# Nanobody variants against Babesia prefoldin subunit 6

Target, prefoldin subunit 6 from Babesia: MEALVVEVNALRQQYRDVAAAHSQLLTQQNECTTELEILEDDAKIYKSTGPILTTQSKSDAMMTITKRMEYIAAELEKKSDAMTSLQKSIEDKCRKLDASSAQQNIARSN

Starting nanobody, numbered sequentially along its chain: QVQLVESGGGLVQAGGSLRLSCAASGRTEFILAIGWFRQAPGKERESVAAIRRSSGRTHYADSVKGRFTISRDNSKNTVYLQMNSLKPEDTAVYYCAASRVANWGNESDYKYWGQGTQVTVSS

Backbone model:
């Protein structure tokens, strides 16, 4: 009973920590998407640098953003899987606590 | 994992219209773009259109601009391709694809694919 309560509280703290990291990754993902859209719309770089437009430089920048997005996507998946696993562990231990309490109450009522 | 299911293909006369649907299920929260690709017999598969989840931005191949419209149903995980003014050159197997990155026309960035739906445009 007391050991289960300590375990549940520890798991809930781990869940909160992973959820915070997951939220930060979502923010980074949105930033990368915005950067990619700026590059796609970059008629102003074309105009500000005169008639020279480097397709290679734009392609290199988009590749760099895409590789970063691949990393962020993999991290989001890892954090999401960890949150799912922690949620299940918390639920299972809470059911054990509830069943134990209900069993004790029933025995005393009889 | 993400599952994609296409529907709406078929036979249509030149000048006609079809609407393709792509229903996504599974871990769709990680999908940033859904796109349509097509492959005609004896040709390489090519990008047709794509839409980004976050911004709703669309991109189209030059060959379909003004004729095709990609859209998204807010109440479903479904993306549509409205194909108007169809030509025999549009005959192909059309594939729905999903990406965990926001790139438009790079096939290798699309990790999840449907089985394809045949579109045949008769002259």
């Amino acid at each position: 009973m007391e050991a289960l309560v300590v375990e549940v509280n520890a798991l809930r703290q781990q869940y909160r920590d992973v959820a915070a990291a997951h939220s930060q990754l979502l923010t980074q993902q949105n930033e990368c998407t915005t950067e990619l859209e700026i590059l796609e719309d970059d008629a102003k770089i074309y105009k500000s640098t005169g008639p020279i437009l480097t397709t290679q430089s734009k392609s290199d920048a988009m590749m760099t953003i895409t590789k970063r997005m691949e990393y962020i996507a993999a991290e989001l998946e890892k954090k999401s899987d960890a949150m799912t696993s922690l949620q299940k562990s918390i639920e299972d231990k809470c059911r054990k606590l509830d069943a134990s309490s209900a069993q004790q109450n029933i025995a005393r009522s009889n | 994992q993400v599952q994609l299911v296409e529907s709406g293909g078929g036979l249509v006369q030149a000048g006609g219209s079809l609407r393709l649907s792509c229903a996504a299920s599974g871990r769709t929260e990680f999908i940033l773009a859904i796109g349509w690709f097509r492959q005609a017999p004896g040709k390489e598969r090519e990008s047709v259109a794509a839409i980004r989840r976050s911004s709703g931005r669309t991109h189209y191949a030059d060959s379909v601009k003004g004729r095709f419209t990609i859209s998204r149903d807010n109440s479903k995980n479904t993306v549509y391709l409205q194909m108007n003014s169809l030509k025999p050159e549009d005959t192909a197997v059309y594939y729905c694809a999903a990406s965990r990155v926001a790139n438009w026309g790079n096939e290798s960035d699309y990790k999840y694919w449907g089985q394809g739906t045949q579109v045949t445009v008769s002259s």

All structures and outcomes here come from a structure prediction model, and none has been tested experimentally.

## Variant 1: Gly105 to Tyr

The starting binder has no reliable pose, so Gly105 in its CDR3 has no known partner. What does adding an aromatic side chain do?

Prediction: The modelled interface improves, and this variant becomes the incumbent. Tyr105 hydrogen-bonds to target Glu40 and rests against Glu40 and Met62. Its ring and hydroxyl probably offer a foothold that glycine cannot.

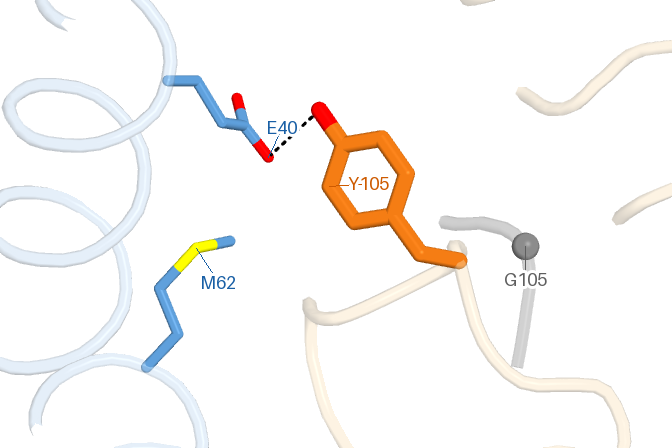
Gly105 to Tyr beside target Glu40 and Met62, with old side chains gray, new ones orange and target residues blue. Throughout, dashed lines are the polar contacts of just the one model drawn; the text goes by what most predictions agree on, which may be fewer bonds.

## Variant 2: Arg57 to Glu, Tyr105 to Asp, Lys111 to Phe

Binder Arg57, in CDR2, contacts target Glu37 and forms salt bridges with Glu40 and Asp41, though it lies near the positive Lys44. Tyr105 holds target Glu40, while Lys111 has no stable partner. How does this more acidic binder fare?

Prediction: It is a far poorer predicted binder, with no dependable pose. Two new carboxylates facing an acidic patch probably cause repulsion, although no mutation is tested alone.

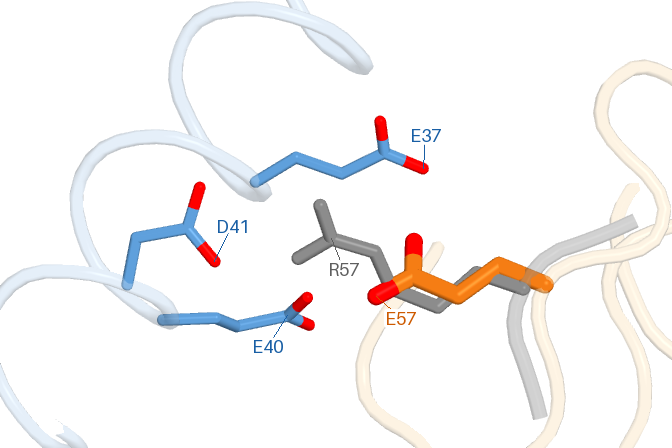
Arg57 to Glu, laid onto the earlier pose, with target Glu37, Glu40 and Asp41.

## Variant 3: Phe30 to Leu, Tyr105 to Thr, Tyr112 to Asp

In the binder's CDR1, Phe30 lies against target Leu76, Glu77 and Ser80. Tyr105 contacts target Glu40 and Met62, and Tyr112 grazes Glu77. What follows from replacing all three rings?

Prediction: The modelled interface deteriorates. Leu30 touches only target Glu77, and Thr105 and Asp112 make no lasting contact. Binder Trp104 picks up a hydrogen bond to target Glu40, but CDR3 loses contacts with Thr33, Thr66 and Ala73, suggesting a looser loop.

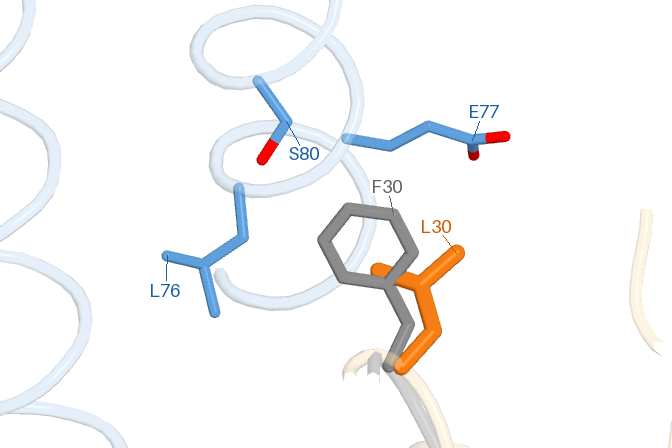
Phe30 to Leu with target Leu76, Glu77 and Ser80.

## Variant 4: Arg52 to Tyr, Val101 to Met

Binder Arg52, in CDR2, forms salt bridges with target Glu37 and Glu40. Val101, in CDR3, sits against target Met69 and Glu70. What happens with tyrosine and methionine here?

Prediction: Predicted binding is sharply reduced, and the pose becomes uncertain. Losing the charge pairing is a plausible cause, though the longer methionine may also fit badly.

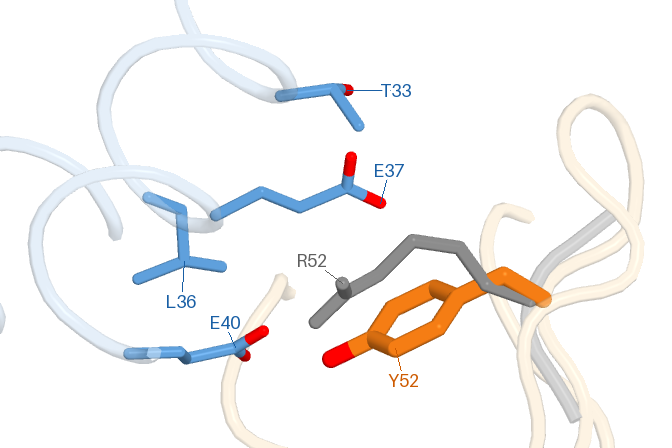
Arg52 to Tyr, laid onto the earlier pose, with target Thr33, Leu36, Glu37 and Glu40.

## Variant 5: Val101 to Ile, Tyr105 to Asp

Binder Val101 touches target Met69 and Glu70, and Tyr105 bonds to Glu40. What is the effect of an extra carbon at one site and an acid at the other?

Prediction: The modelled interface deteriorates badly, leaving no convincing pose. Both variants carrying Asp105 lose their pose, consistent with repulsion from target Glu40, but isoleucine's share is unknown.

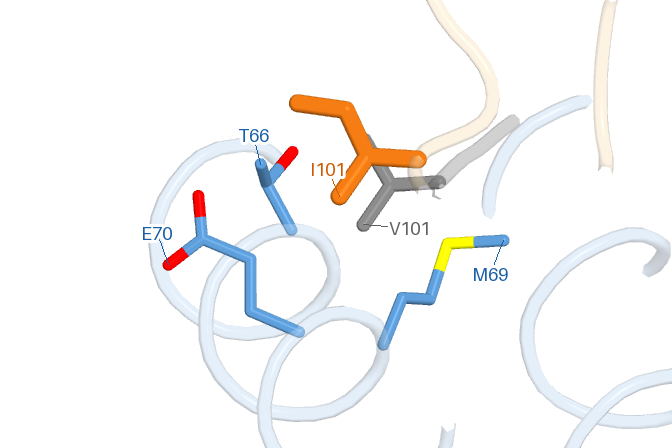
Val101 to Ile with target Thr66, Met69 and Glu70.

## Variant 6: Arg27 to Pro

Binder Arg27, in CDR1, forms a salt bridge with target Asp81. How does a rigid, uncharged residue compare?

Prediction: This is a poorer predicted binder. Pro27 has no stable contact. Binder Glu29 gains a hydrogen bond to target Ser80, but CDR3 loses contacts, including the bond from Tyr105 to target Glu40. The arginine likely helps hold the wider pose in place.

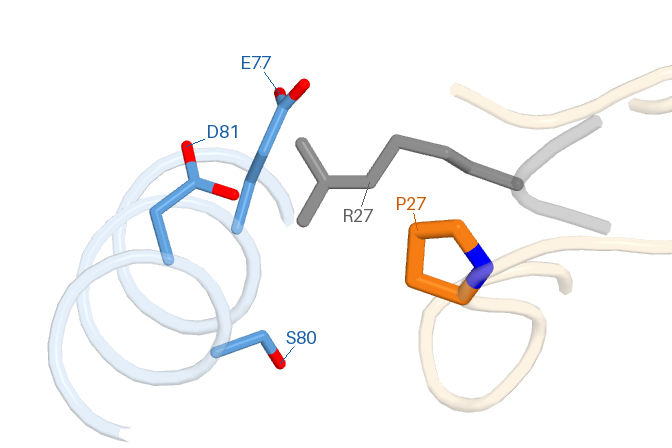
Arg27 to Pro with target Glu77, Ser80 and Asp81.

## Variant 7: Ser54 to Gln, Val101 to Thr, Asp109 to Tyr

Binder Ser54, in CDR2, only brushes target Thr33. In CDR3, Val101 lies against target Met69 and Glu70, and Asp109 grazes Thr66. What do these three mutations do together?

Prediction: Predicted binding is improved, and the new incumbent carries all three. Gln54 hydrogen-bonds to target Asn30, Thr101 adds Thr66 to valine's contacts, and Tyr109 also rests on Thr66. Binder Arg27 gains a salt bridge with target Glu77. Longer reach and one fewer acid may both help, but credit cannot be divided.

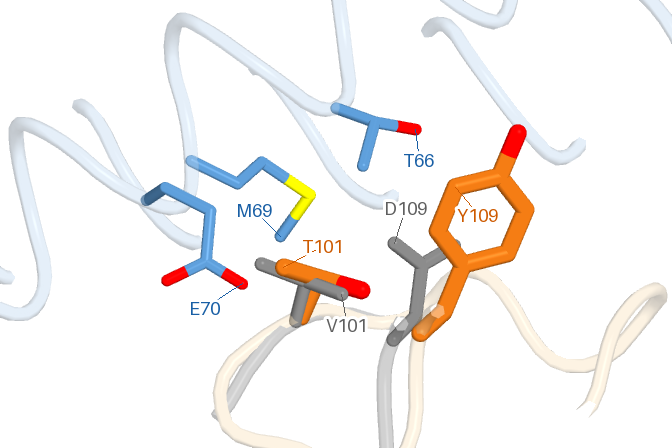
Val101 to Thr and Asp109 to Tyr with target Thr66, Met69 and Glu70.

## Variant 8: Phe30 to Thr, Leu32 to Ser

Binder Phe30 covers target Leu76, Glu77 and Ser80, while Leu32, also in CDR1, leans on target Gln29. What comes of making both smaller and more polar?

Prediction: The modelled interface improves greatly, and this variant takes over as incumbent. Thr30 sits against target Ala73 and Glu77, while Ser32 just skims Gln29 and Met69. Binder Arg27 gives up target Glu77 but gains hydrogen bonds to Thr84 and the Ser80 backbone, and Gln54 loses its bond to target Asn30. Less bulk probably lets CDR1 settle better against the helices.

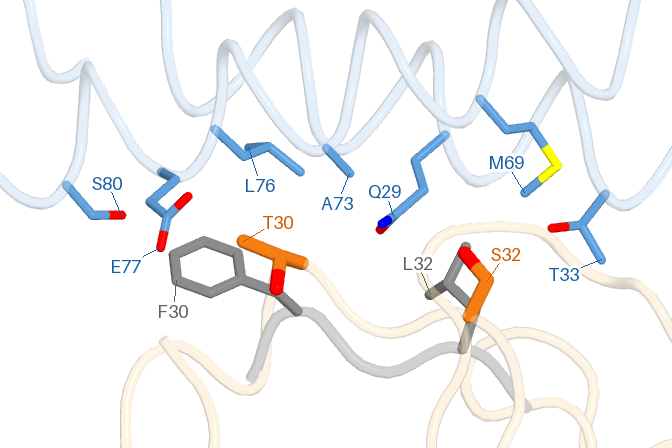
Phe30 to Thr and Leu32 to Ser with target residues including Gln29, Met69, Ala73 and Glu77.

## Variant 9: Arg100 to Leu, Thr101 to His, Trp104 to Asn

In the binder's CDR3, Arg100 lies on target Ala73 and forms salt bridges with Glu70 and Glu77. Thr101 touches target Thr66 and Met69, and Trp104 hydrogen-bonds to Glu40. How does the loop respond?

Prediction: Predicted binding is greatly reduced, and no reliable pose remains. Removing two salt bridges probably matters, but three contacting residues change at once.

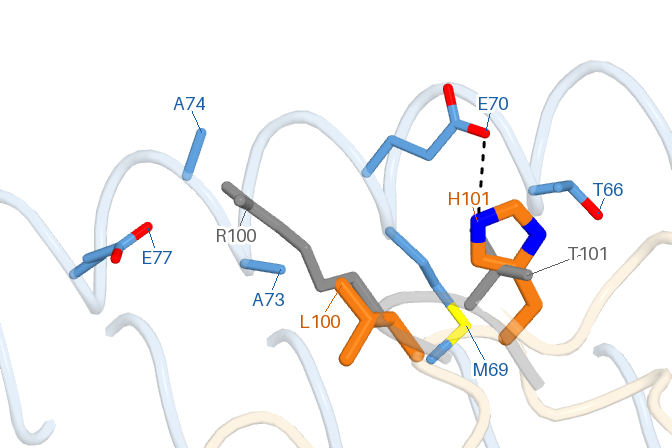
Arg100 to Leu and Thr101 to His with target residues including Thr66, Met69, Glu70 and Glu77.

## Variant 10: Ser32 to Met, Arg52 to Lys

Binder Ser32 skims target Gln29 and Met69, and Arg52 pairs with both Glu37 and Glu40. What results from enlarging the first and swapping the second for another base?

Prediction: The result is a much poorer predicted binder. Met32 presses on target Gln29 and Met69, and Lys52 keeps only the Glu40 salt bridge. Binder Gln54 regains target Asn30, but Arg27 and Glu29 lose hydrogen bonds. Methionine may displace CDR1, and lysine may span two acids less well than arginine.

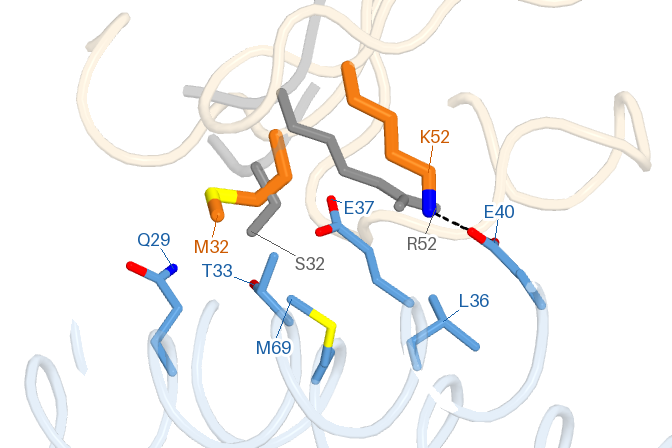
Ser32 to Met and Arg52 to Lys with target residues including Gln29, Glu37, Glu40 and Met69.

## Variant 11: Ser32 to Tyr

Binder Ser32 makes only glancing contact with target Gln29 and Met69. How does a tyrosine fare here?

Prediction: The modelled interface deteriorates severely, and the pose can no longer be trusted. With nothing else changed, the likeliest explanation is too little room for the ring and its hydroxyl.

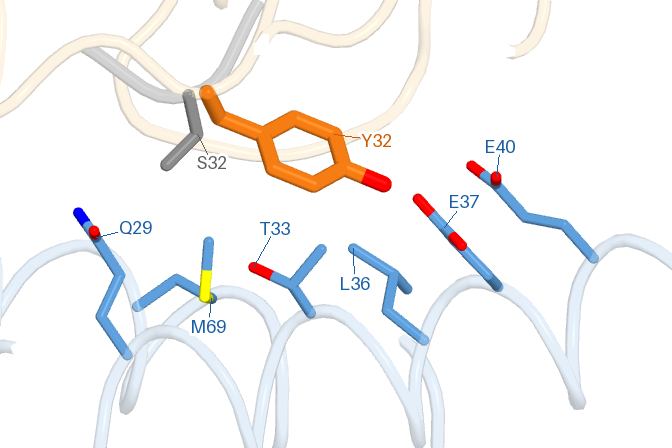
Ser32 to Tyr with target residues including Gln29, Thr33 and Met69.

## Variant 12: Thr30 to Ser, Ser55 to Asn, Tyr109 to Leu

Binder Thr30 rests on target Ala73 and Glu77. Ser55, in CDR2, hydrogen-bonds to target Glu37, and Tyr109 lies against Thr66. What do these fairly conservative mutations do?

Prediction: Predicted binding is reduced. All three positions keep their partners, Ser30 adds a hydrogen bond to target Glu77, and binder Arg27 also touches that glutamate. Binder Arg57 loses its salt bridge to target Glu40, which may contribute, but the responsible mutation is unclear.

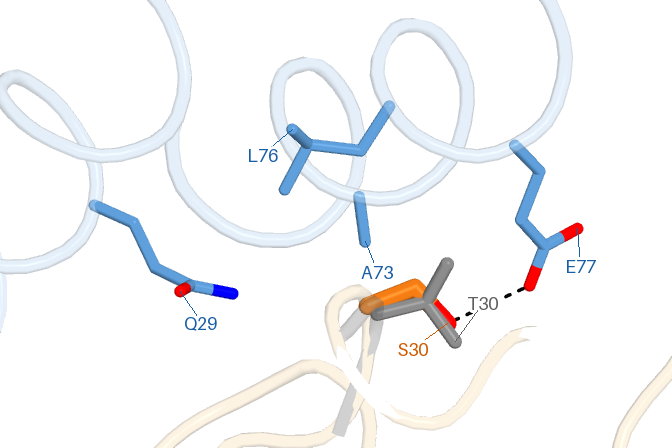
Thr30 to Ser with target Gln29, Ala73, Leu76 and Glu77.

## Variant 13: Tyr109 to Arg

Binder Tyr109 rests on target Thr66. What does a positive charge do here?

Prediction: Predicted binding is essentially unchanged, and the incumbent keeps Tyr109. Arg109 only grazes target Met63 and Thr66 and forms no salt bridge, suggesting a tolerant position at the edge of the interface.

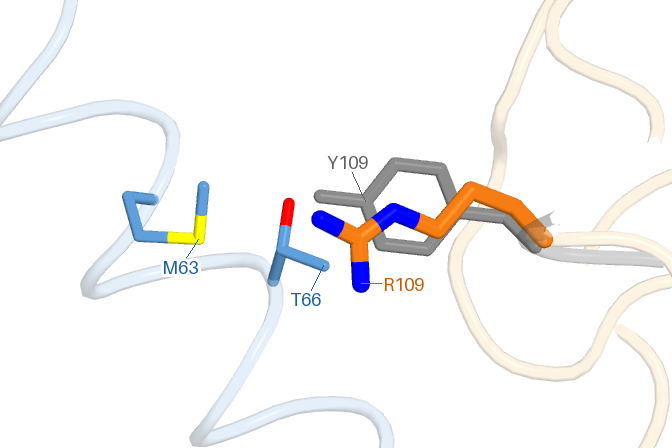
Tyr109 to Arg with target Met63 and Thr66.

## Variant 14: Glu29 to Ile, Thr101 to Ala

Binder Glu29, in CDR1, hydrogen-bonds to target Ser80 and, through its backbone, to target Gln29. Thr101 touches target Thr66 and Met69. What happens when both become nonpolar?

Prediction: The modelled interface deteriorates sharply, and the binder adopts a different pose. Ile29 now lies on target Thr66 and Met69, while Ala101 brushes His22 and Leu26. The original residues probably help fix the orientation.

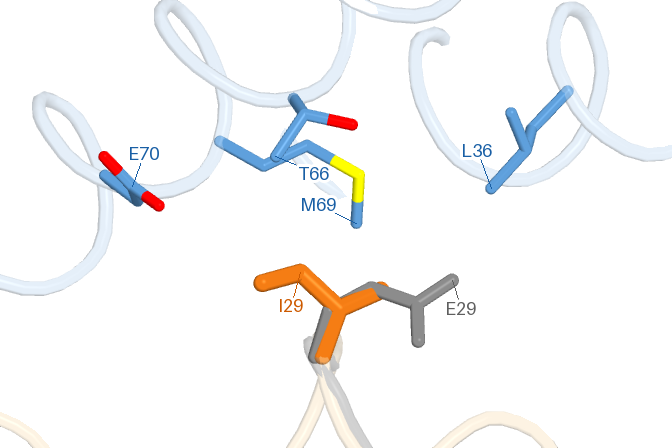
Glu29 to Ile, with the old binder laid onto the new pose, beside target Leu36, Thr66, Met69 and Glu70.

## Variant 15: Ser32 to Phe

Binder Ser32 lightly touches target Gln29 and Met69. How does a ring without a hydroxyl behave?

Prediction: This is a poorer predicted binder, though the loss is smaller than with tyrosine. Phe32 lies against target Gln29, yet closer contact brings no benefit, again suggesting that bulk hinders the seating of CDR1.

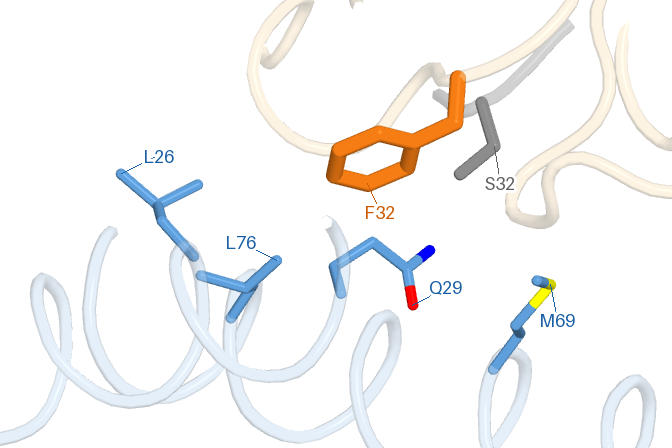
Ser32 to Phe with target Leu26, Gln29, Met69 and Leu76.

## Variant 16: Thr30 to Ser

Binder Thr30 sits against target Ala73 and Glu77. What does removing just its methyl group do?

Prediction: Predicted binding is greatly reduced. Ser30 keeps both partners and hydrogen-bonds to target Glu77, while binder Arg27, Glu29 and Tyr112 also gain contacts. These contacts explain neither the loss nor why it exceeds that of variant 12. Threonine's branched shape may steady the loop.

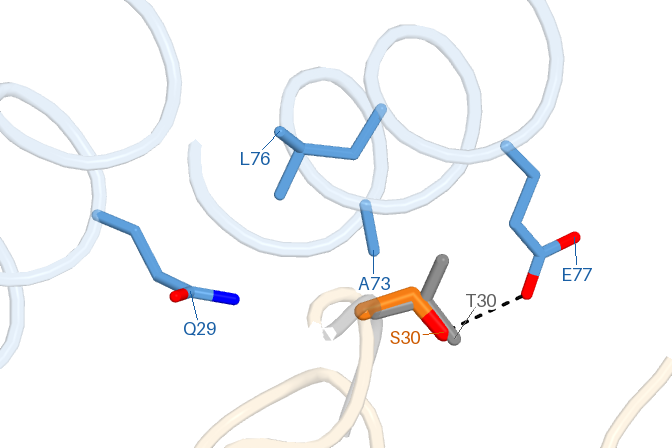
Thr30 to Ser with target Gln29, Ala73, Leu76 and Glu77.

## Variant 17: Glu29 to Phe

Binder Glu29 hydrogen-bonds to target Gln29 and Ser80. How does an aromatic replacement compare?

Prediction: It makes a far poorer predicted binder. Phe29 lies on target Leu76 and Ser80, and binder Arg100 gains a bond to the target's Ala73 backbone. However, the Glu29 hydrogen bonds vanish, and binder Arg27 lets go of target Ser80 and Thr84. The new packing apparently cannot replace that polar network.

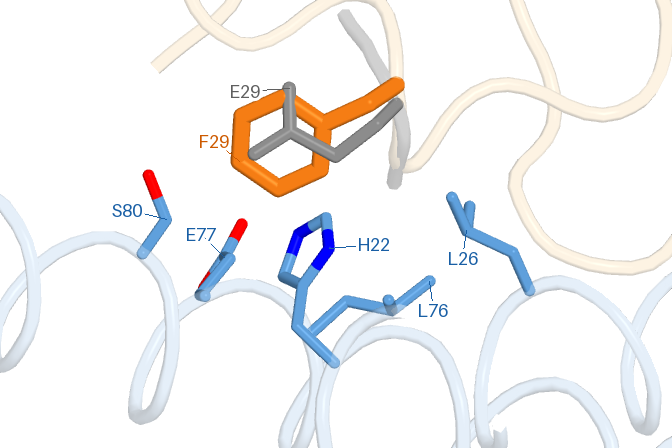
Glu29 to Phe with target His22, Leu26, Leu76, Glu77 and Ser80.

## Variant 18: Glu29 to Phe, Thr30 to Gly, Arg57 to Leu

Binder Glu29 bonds to target Gln29 and Ser80, and Thr30 rests on Ala73 and Glu77. Arg57 forms salt bridges with target Glu37, Glu40 and Asp41. What is the combined effect?

Prediction: The modelled interface deteriorates drastically, with no credible pose. Phe29 is already costly alone, and the other mutations probably add to the damage by removing packing and charge pairing.

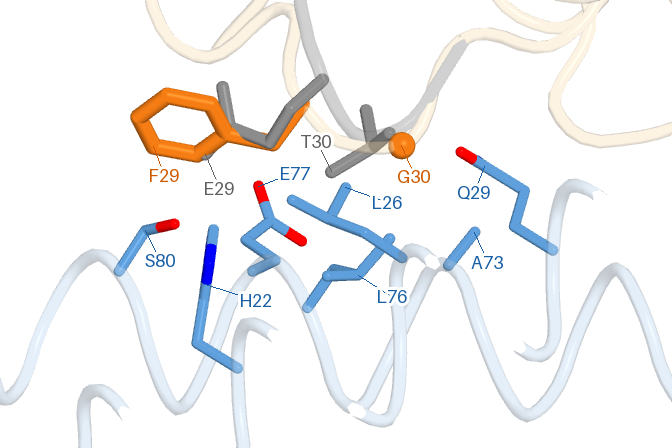
Glu29 to Phe and Thr30 to Gly, laid onto the earlier pose, with target residues including Gln29, Ala73, Glu77 and Ser80.

## Variant 19: Ser32 to Gly

Binder Ser32 just reaches target Gln29 and Met69. What happens with no side chain at all?

Prediction: Predicted binding stays about the same, and the incumbent stands. Gly32 makes no lasting contact, so serine's value seems to lie in its small size.

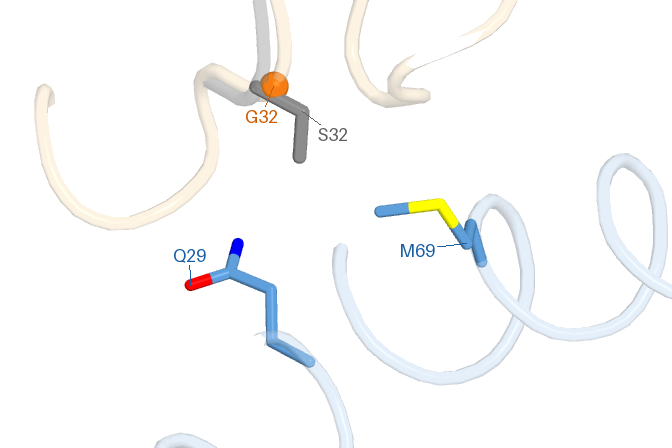
Ser32 to Gly with target Gln29 and Met69.

## The best design

Variant 8 is the best overall, a far better predicted binder than the start and one with a confidently modelled interface. It carries Phe30 to Thr, Leu32 to Ser, Ser54 to Gln, Val101 to Thr, Gly105 to Tyr and Asp109 to Tyr.

Final sequence: QVQLVESGGGLVQAGGSLRLSCAASGRTETISAIGWFRQAPGKERESVAAIRRQSGRTHYADSVKGRFTISRDNSKNTVYLQMNSLKPEDTAVYYCAASRTANWYNESYYKYWGQGTQVTVSS

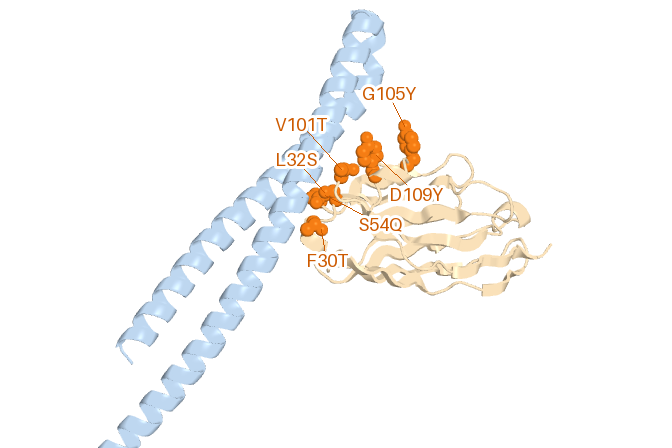
The final complex, with the target pale blue, the binder pale orange and side chains that differ from the start as orange spheres.

## What this target wants from a binder

The predictions favor arginines facing the acids on the target's helices. Binder Arg52 and Arg57 engage the target's Glu37, Glu40 and Asp41 patch, Arg100 pairs with Glu70 and Glu77, and Arg27 pairs with Asp81. Hydrogen bonds complete the surface: binder Ser55 to target Glu37, Trp104 to Glu40, and Gln54 to Gln29.

In the binder's CDR1, they favor Glu29 for its hydrogen bonds, threonine at 30, and serine or glycine at 32. In CDR3, compact Thr101 and Ala102 suit target Met69, while position 109 accepts tyrosine or arginine. Tyr105 helps establish the early pose, although it is not among the final design's main contacts.

The predictions disfavor replacing those four arginines or placing acids near target Glu40, though most of that evidence comes from combined mutations. They also disfavor hydrophobic residues at binder position 29, serine at 30 and bulk at 32, even when these add contacts.